The binder covered a surface of loops and helices on a putative endonuclease from Flavobacteriaceae, where a pair of threonines and an aromatic patch lay among basic side chains. All structures and outcomes described here came from prediction, and no affinity was measured.

Target sequence: MPYVYILSNPRRTTLYINFTQDIDTCLAAHRAGTESPFTKKYILVHLIYFEPFEKIETAQARARQLKNWHRAWKWNLIMAANPKLRALSTTDAEPSSASQPYTL

Starting minibinder, 91 residues: QSVLEKGEYEEKNISEERLVRILREAKVSESNIKKILKIARSDPNGKLELYIGPLNDKYLSIEVDIYVKGKAKSFIFAYDLKERKAELIAQ

Predicted complex (target, then binder):
Amino acid sequence: MPYVYILSNPRRTTLYINFTQDIDTCLAAHRAGTESPFTKKYILVHLIYFEPFEKIETAQARARQLKNWHRAWKWNLIMAANPKLRALSTTDAEPSSASQPYTL
Amino acid sequence: QSVLEKGEYEEKNISEERLVRILREAKVSESNIKKILKIARSDPNGKLELYIGPLNDKYLSIEVDIYVKGKAKSFIFAYDLKERKAELIAQ
Repeated sequence: MPYVYILSNPRRTTLYINFTQDIDTCLAAHRAGTESPFTKKYILVHLIYFEPFEKIETAQARARQLKNWHRAWKWNLIMAANPKLRALSTTDAEPSSASQPYTL
Repeated sequence: QSVLEKGEYEEKNISEERLVRILREAKVSESNIKKILKIARSDPNGKLELYIGPLNDKYLSIEVDIYVKGKAKSFIFAYDLKERKAELIAQ
């Protein structure tokens, strides 16, 4: 399933916005340092936002749109869904209840 | 005195001259500086914003936001506090 996703660093100062066909494989690759030359190196691997899509082309267009948004608009979008800026899981819903998918 | 030594800093409507001076101090590539200025100059009302904050104990984030024709473009660099140089990590 296609997704747009946003990663951040522990201090929550920086956003990495991208899209994927397989979010679980993609997030694991980021943590392993095999998806991007930067995200593991700079610890930009905490998922703080994601949106599901039916088609990869639509996810790609949304990622481009978000990258062109004003800085404040990106953060407002994320905080509307994840006001505590918690690290999210697409598969972890039980012990912590920390994961909440968000859509506009 | 340097904004790179403050560790956290923002300046809205930063001048091109001041921005270039900061980016050169951070050793951002001339190629990236040229790209930023080309985008900013595509609109006579273009605006530049600078945001600096900690990525972690080793790096600062340097974000340059360019507002032209109702759109934003961002360049995000990681600045190495020990090596005192930056690399582009997102745009």

The binder presented a β-sheet to this surface. Its Pro54, Leu55, Ser61 and Ile76 met the target loop bearing Thr13 and Thr14, while its Tyr59, Ala78, Glu87 and Ile89 gathered around target Tyr42. Binder Tyr51, Glu63, Tyr67 and Ala72 engaged the target segment from Asn68 to Arg71.

## Design 1: Y59E and D65E

The Y59E/D65E variant, modelled with the target, was seemingly a weaker binder than the start, which remained the running best. Binder Tyr59 had rested against target Tyr42, whereas glutamate hardly reached it, and binder Leu55 lost packing against target Asn9 and Thr14. These losses may have outweighed a new hydrogen bond from binder Glu65 to the backbone of target Arg71 and a salt bridge from binder Asp57 to target Arg11.

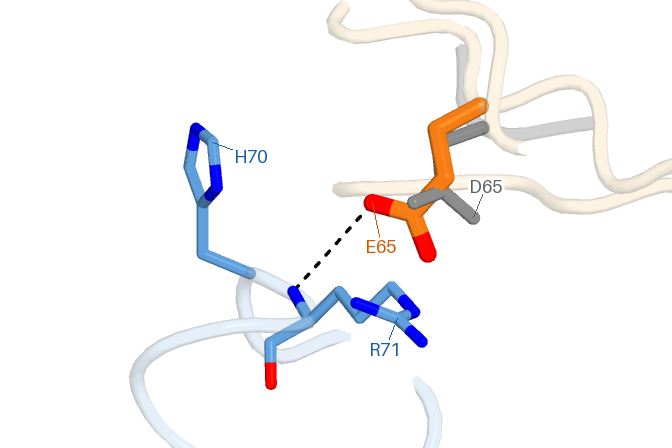
D65E is shown with the old side chain in gray, the new one in orange, and target His70 and Arg71 in blue. These views use one predicted model apiece and draw its polar contacts as dashes; the text follows the consensus of the predictions, so the two can differ.

## Design 2: Y59I

Under Y59I, predicted affinity went up, and the variant became the running best. Isoleucine preserved the nonpolar contact with target Tyr42, and binder Asp57 gained a salt bridge to target Arg11. That bridge may have helped, although it had not sufficed in design 1.

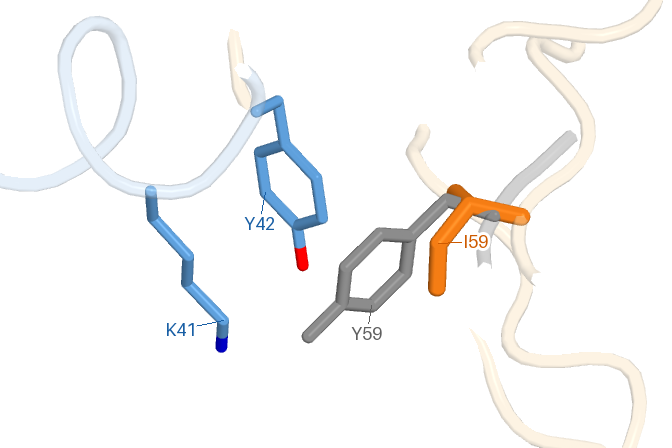
Y59I is shown beside target Lys41 and Tyr42.

## Design 3: D57E and A72I

Set against the running best, the D57E/A72I variant was predicted to bind more weakly and was dropped. Binder Ile72 kept alanine's backbone hydrogen bond to target Asn68 and added packing against target Trp69 and His70. However, the longer binder Glu57 lost the bridge to target Arg11, and binder Ile76 left target Thr14. Conserving a charge had not conserved its interaction.

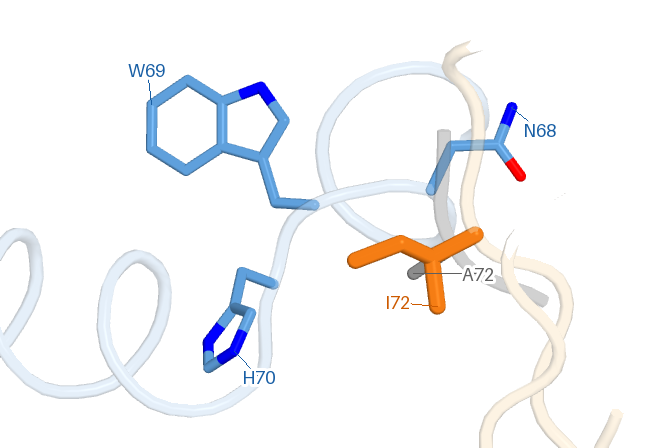
A72I is shown with target Asn68, Trp69 and His70.

## Design 4: Y9G and E49S

With Y9G and E49S introduced, binding was predicted to improve, and both were carried forward. Neither strand position made a steady target contact before or after, so the contacts did not explain the gain.

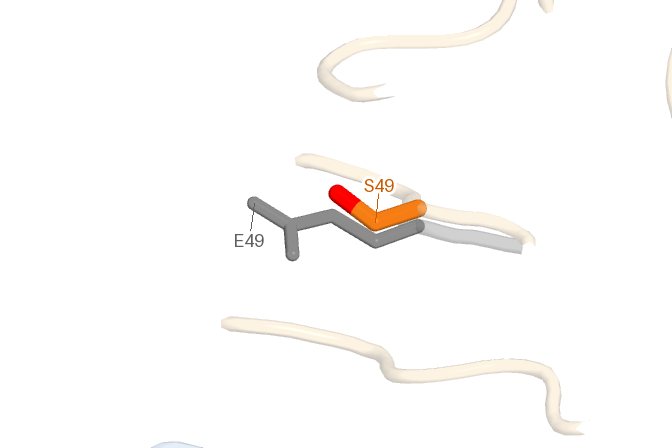
E49S is shown with no target residue close enough to draw.

## Design 5: E5K and S61A

Once it carried E5K and S61A, the binder was expected to hold the target far more loosely, and the pair was discarded. No reliable complex emerged. Binder Glu5 had occupied a loop without steady target contact, whereas Ser61, on the binder's third strand, had hydrogen-bonded to target Thr14. The lost hydroxyl was the likelier cause, though this design did not isolate it.

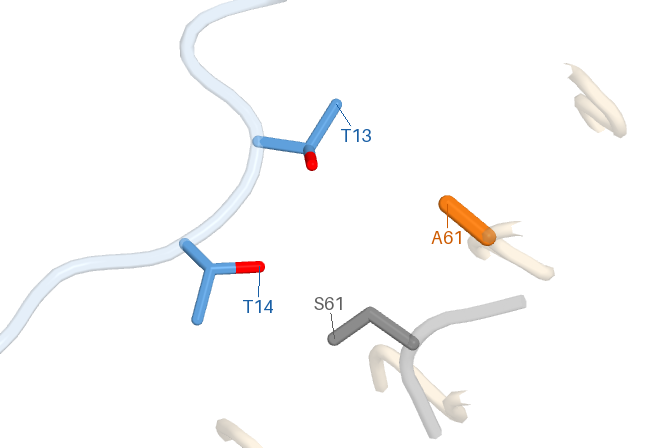
S61A is shown near target Thr13 and Thr14.

## Design 6: I59Y and E83K

The I59Y/E83K variant, modelled in complex, seemed no different as a binder, and the running best stood. Binder Tyr59 lay against target Tyr42 as isoleucine had, and binder loop position 83 made no lasting contact with either charge. Added packing of binder Pro54 and Leu55 against the target threonines brought no evident benefit.

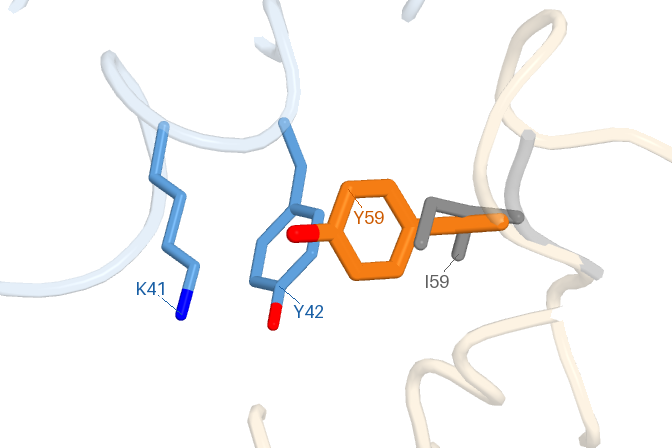
I59Y is shown beside target Lys41 and Tyr42.

## Design 7: P54Y, S74Q and A78W

Under P54Y, S74Q and A78W, computed affinity fell sharply, no dependable pose was found, and none was kept. Binder Pro54 had touched target Arg11 and formed a backbone hydrogen bond with target Thr13. Binder Ser74 had only grazed target Lys74, while binder Ala78 had sat against target Tyr42. All three replacements were larger, making crowding plausible without singling out one site.

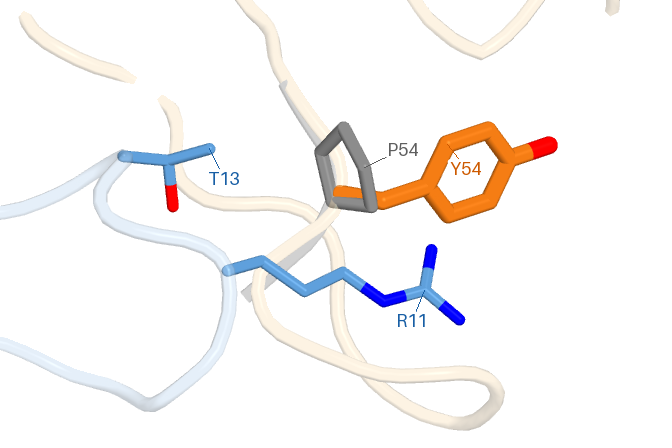
P54Y is laid onto the earlier design's pose, with target Arg11 and Thr13.

## Design 8: S61A

The S61A variant, compared with the running best, was predicted to bind far more weakly and was set aside. It could not be placed on the target with confidence. Alanine differs from serine only in lacking the hydroxyl, so this single mutation pointed to the hydrogen bond with target Thr14 as an anchor.

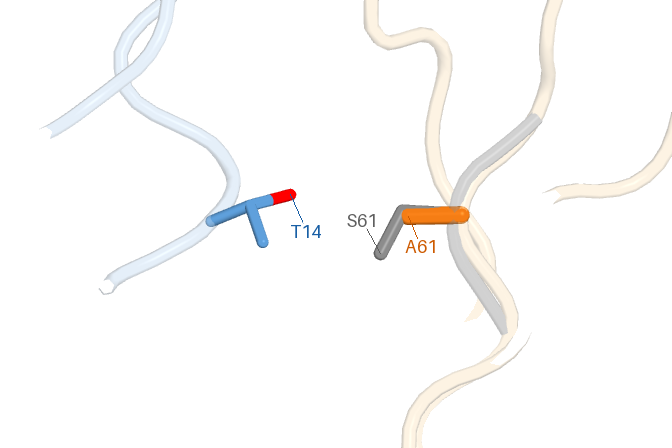
S61A is superimposed on the earlier design's pose, beside target Thr14.

## Design 9: I39V, N56S and I59Y

When I39V, N56S and I59Y were introduced, predicted binding improved, giving a new running best. Binder position 39, in the second helix, had no steady target contact, and binder position 56 only brushed target Arg11 before and after. Binder Tyr59 kept the contact with target Tyr42, while binder Pro54 and Leu55 gained packing against target Thr13 and Thr14, respectively. Design 6 had gained the same contacts without improving, so the source of the benefit remained unclear.

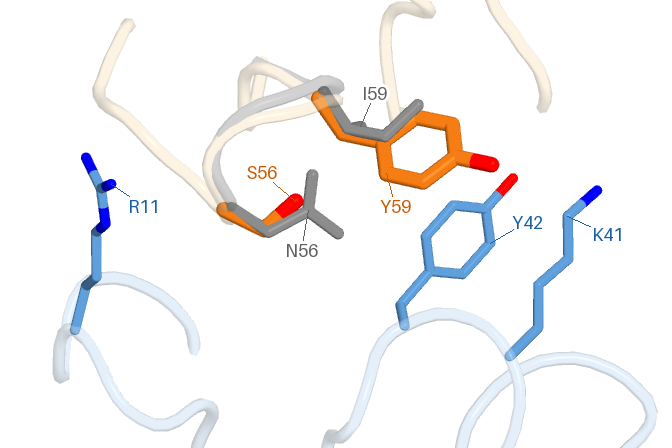
I59Y and N56S are shown with target Arg11, Lys41 and Tyr42.

## Design 10: G46A and S61A

With G46A and S61A in place, the binder was computed to grip the target far more loosely, and neither was retained. The complex had no trustworthy arrangement. Binder Gly46, in a loop, had made no steady target contact, and removing the hydroxyl that bonded to target Thr14 probably sufficed to explain the result.

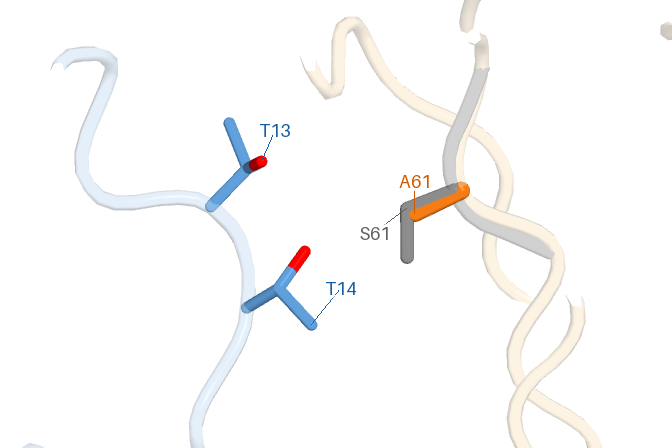
S61A is laid onto the earlier design's pose, near target Thr13 and Thr14.

## Design 11: S61A

The S61A variant of the current running best, modelled with the target, appeared a far weaker binder and was rejected. This time a pose was obtained, in which binder Ala61 scarcely reached target Thr14. The methyl group apparently offered no substitute for serine's hydrogen bond.

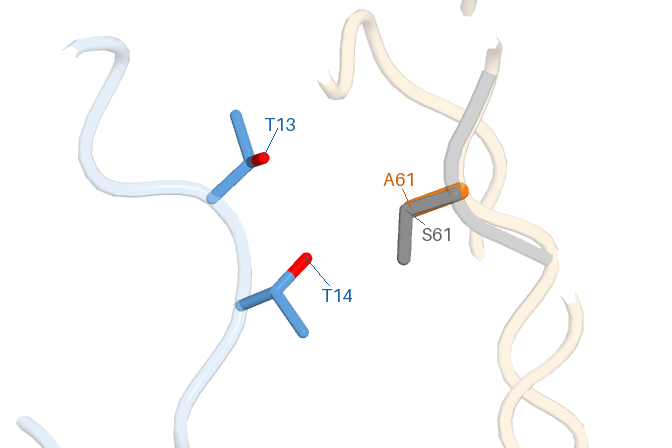
S61A is shown with target Thr13 and Thr14.

## Design 12: S56R, L88E and I89V

Under S56R, L88E and I89V, predicted affinity dropped steeply, with no convincing complex, and the running best was unchanged. Binder Ser56 and Leu88 had only skimmed target Arg11 and Phe38, respectively, whereas binder Ile89 had pressed against target Phe38 and Tyr42. Repulsion between arginines, a charge near the aromatic patch or the shorter valine could each have contributed.

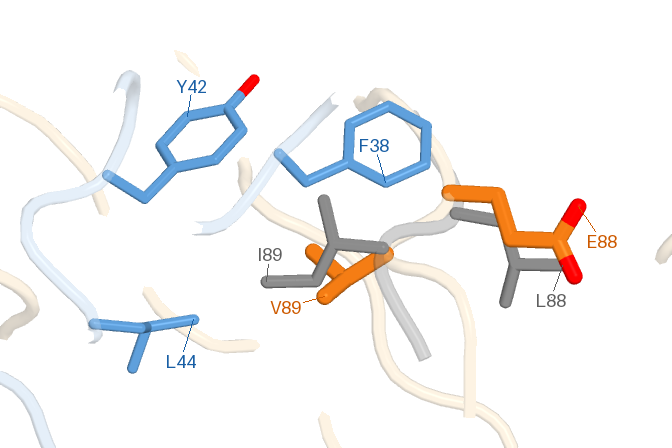
I89V and L88E are overlaid on the earlier design's pose, with target Phe38, Tyr42 and Leu44.

## Design 13: A78F

Against the running best, the A78F variant was predicted to bind far more weakly and was not kept. Binder Ala78, on the fourth strand, had fitted against target Tyr42, but phenylalanine yielded no reliable pose. Together with the tryptophan in design 7, this suggested room for a methyl group but not an aromatic ring.

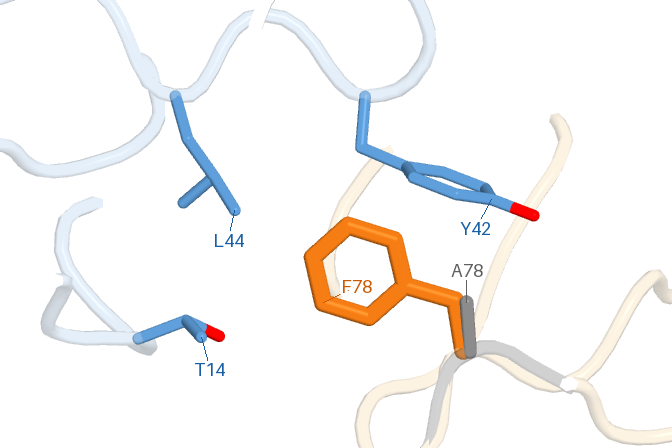
A78F is laid onto the earlier design's pose, among target Thr14, Tyr42 and Leu44.

## Design 14: E83K

With E83K introduced alone, binding was predicted to stay about the same, and the running best stood. Neither side chain at this binder loop position steadily engaged the target, which probably explained why the charge reversal was tolerated.

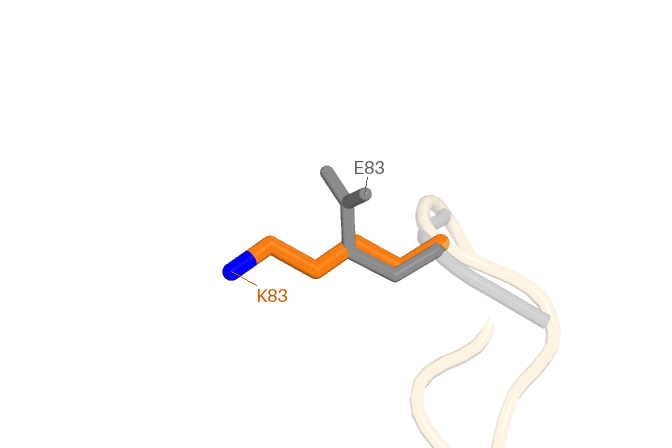
E83K is shown with no target residue near enough to draw.

## Design 15: E5K

Once given E5K, the binder was expected to bind much as before, and the mutation was not carried forward. Neither glutamate nor lysine made a persistent target contact from this loop, further implicating S61A in design 5.

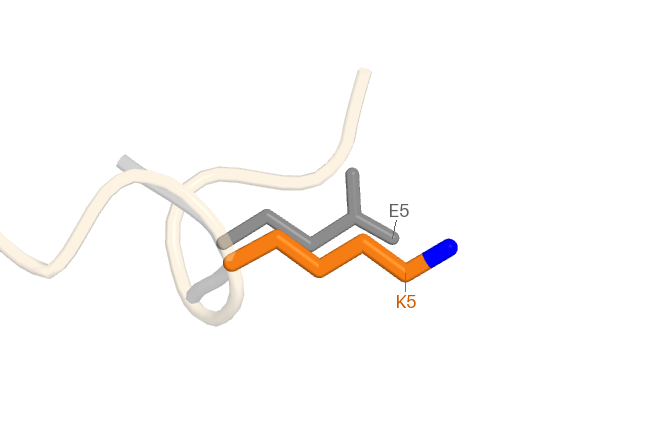
E5K is shown with no target residue within drawing range.

## Design 16: E63L, E87Y and I89K

The E63L/E87Y/I89K variant, modelled with the target, was seemingly a far weaker binder, lacked a credible pose and was discarded. Binder Glu63 had formed a salt bridge with target Arg71. Binder Glu87 had paired with target Lys41 and hydrogen-bonded to target Tyr42. The mutations removed both carboxylates and put a charge where binder Ile89 had met the aromatic patch. Any of these changes could have been costly.

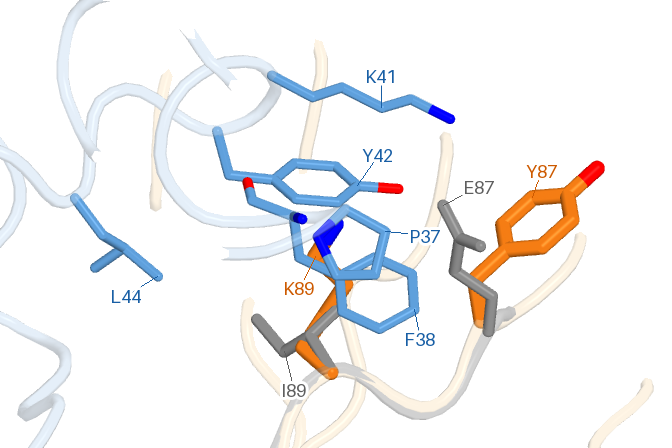
I89K and E87Y are laid onto the earlier design's pose, with target Pro37, Phe38, Lys41, Tyr42 and Leu44.

## The overall best

Design 9 was the overall best, with a confidently modelled interface and far better predicted binding than the start. It carried Y9G, I39V, E49S and N56S, binder position 59 having returned to tyrosine. None of the four made substantial target contact, so their effect was presumably indirect.

Final sequence: QSVLEKGEGEEKNISEERLVRILREAKVSESNIKKILKVARSDPNGKLSLYIGPLSDKYLSIEVDIYVKGKAKSFIFAYDLKERKAELIAQ

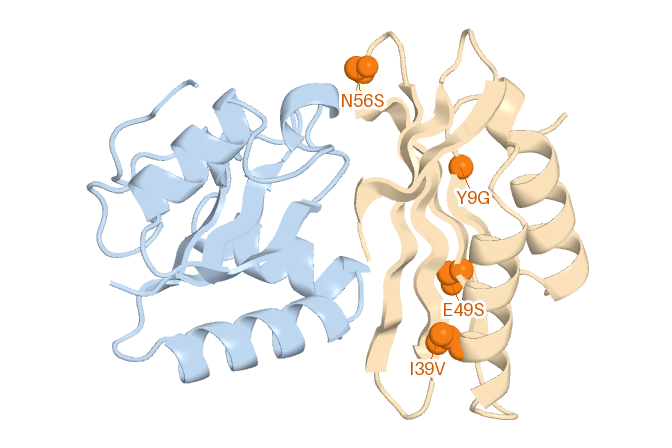
The whole final complex is shown with the target in pale blue, the binder in pale orange and side chains that differ from the start as orange spheres.

## What the target favored

The predictions most clearly favored two small binder residues: serine at 61, hydrogen-bonding to target Thr14, and alanine at 78, against target Tyr42. Tyrosine or isoleucine at binder position 59 served for packing on that same ring.

On weaker evidence, drawn from combined mutations, they favored keeping binder Pro54 by the threonine loop and hydrophobic Ile89 on the aromatic patch, with acidic binder Asp57, Glu63 and Glu87 opposite target Arg11, Arg71 and Lys41, respectively. They tolerated charge reversal at binder loop positions 5 and 83. They disfavored losing the hydroxyl at 61, adding aromatic bulk at 78 and, less certainly, placing a charge at 59 or 89.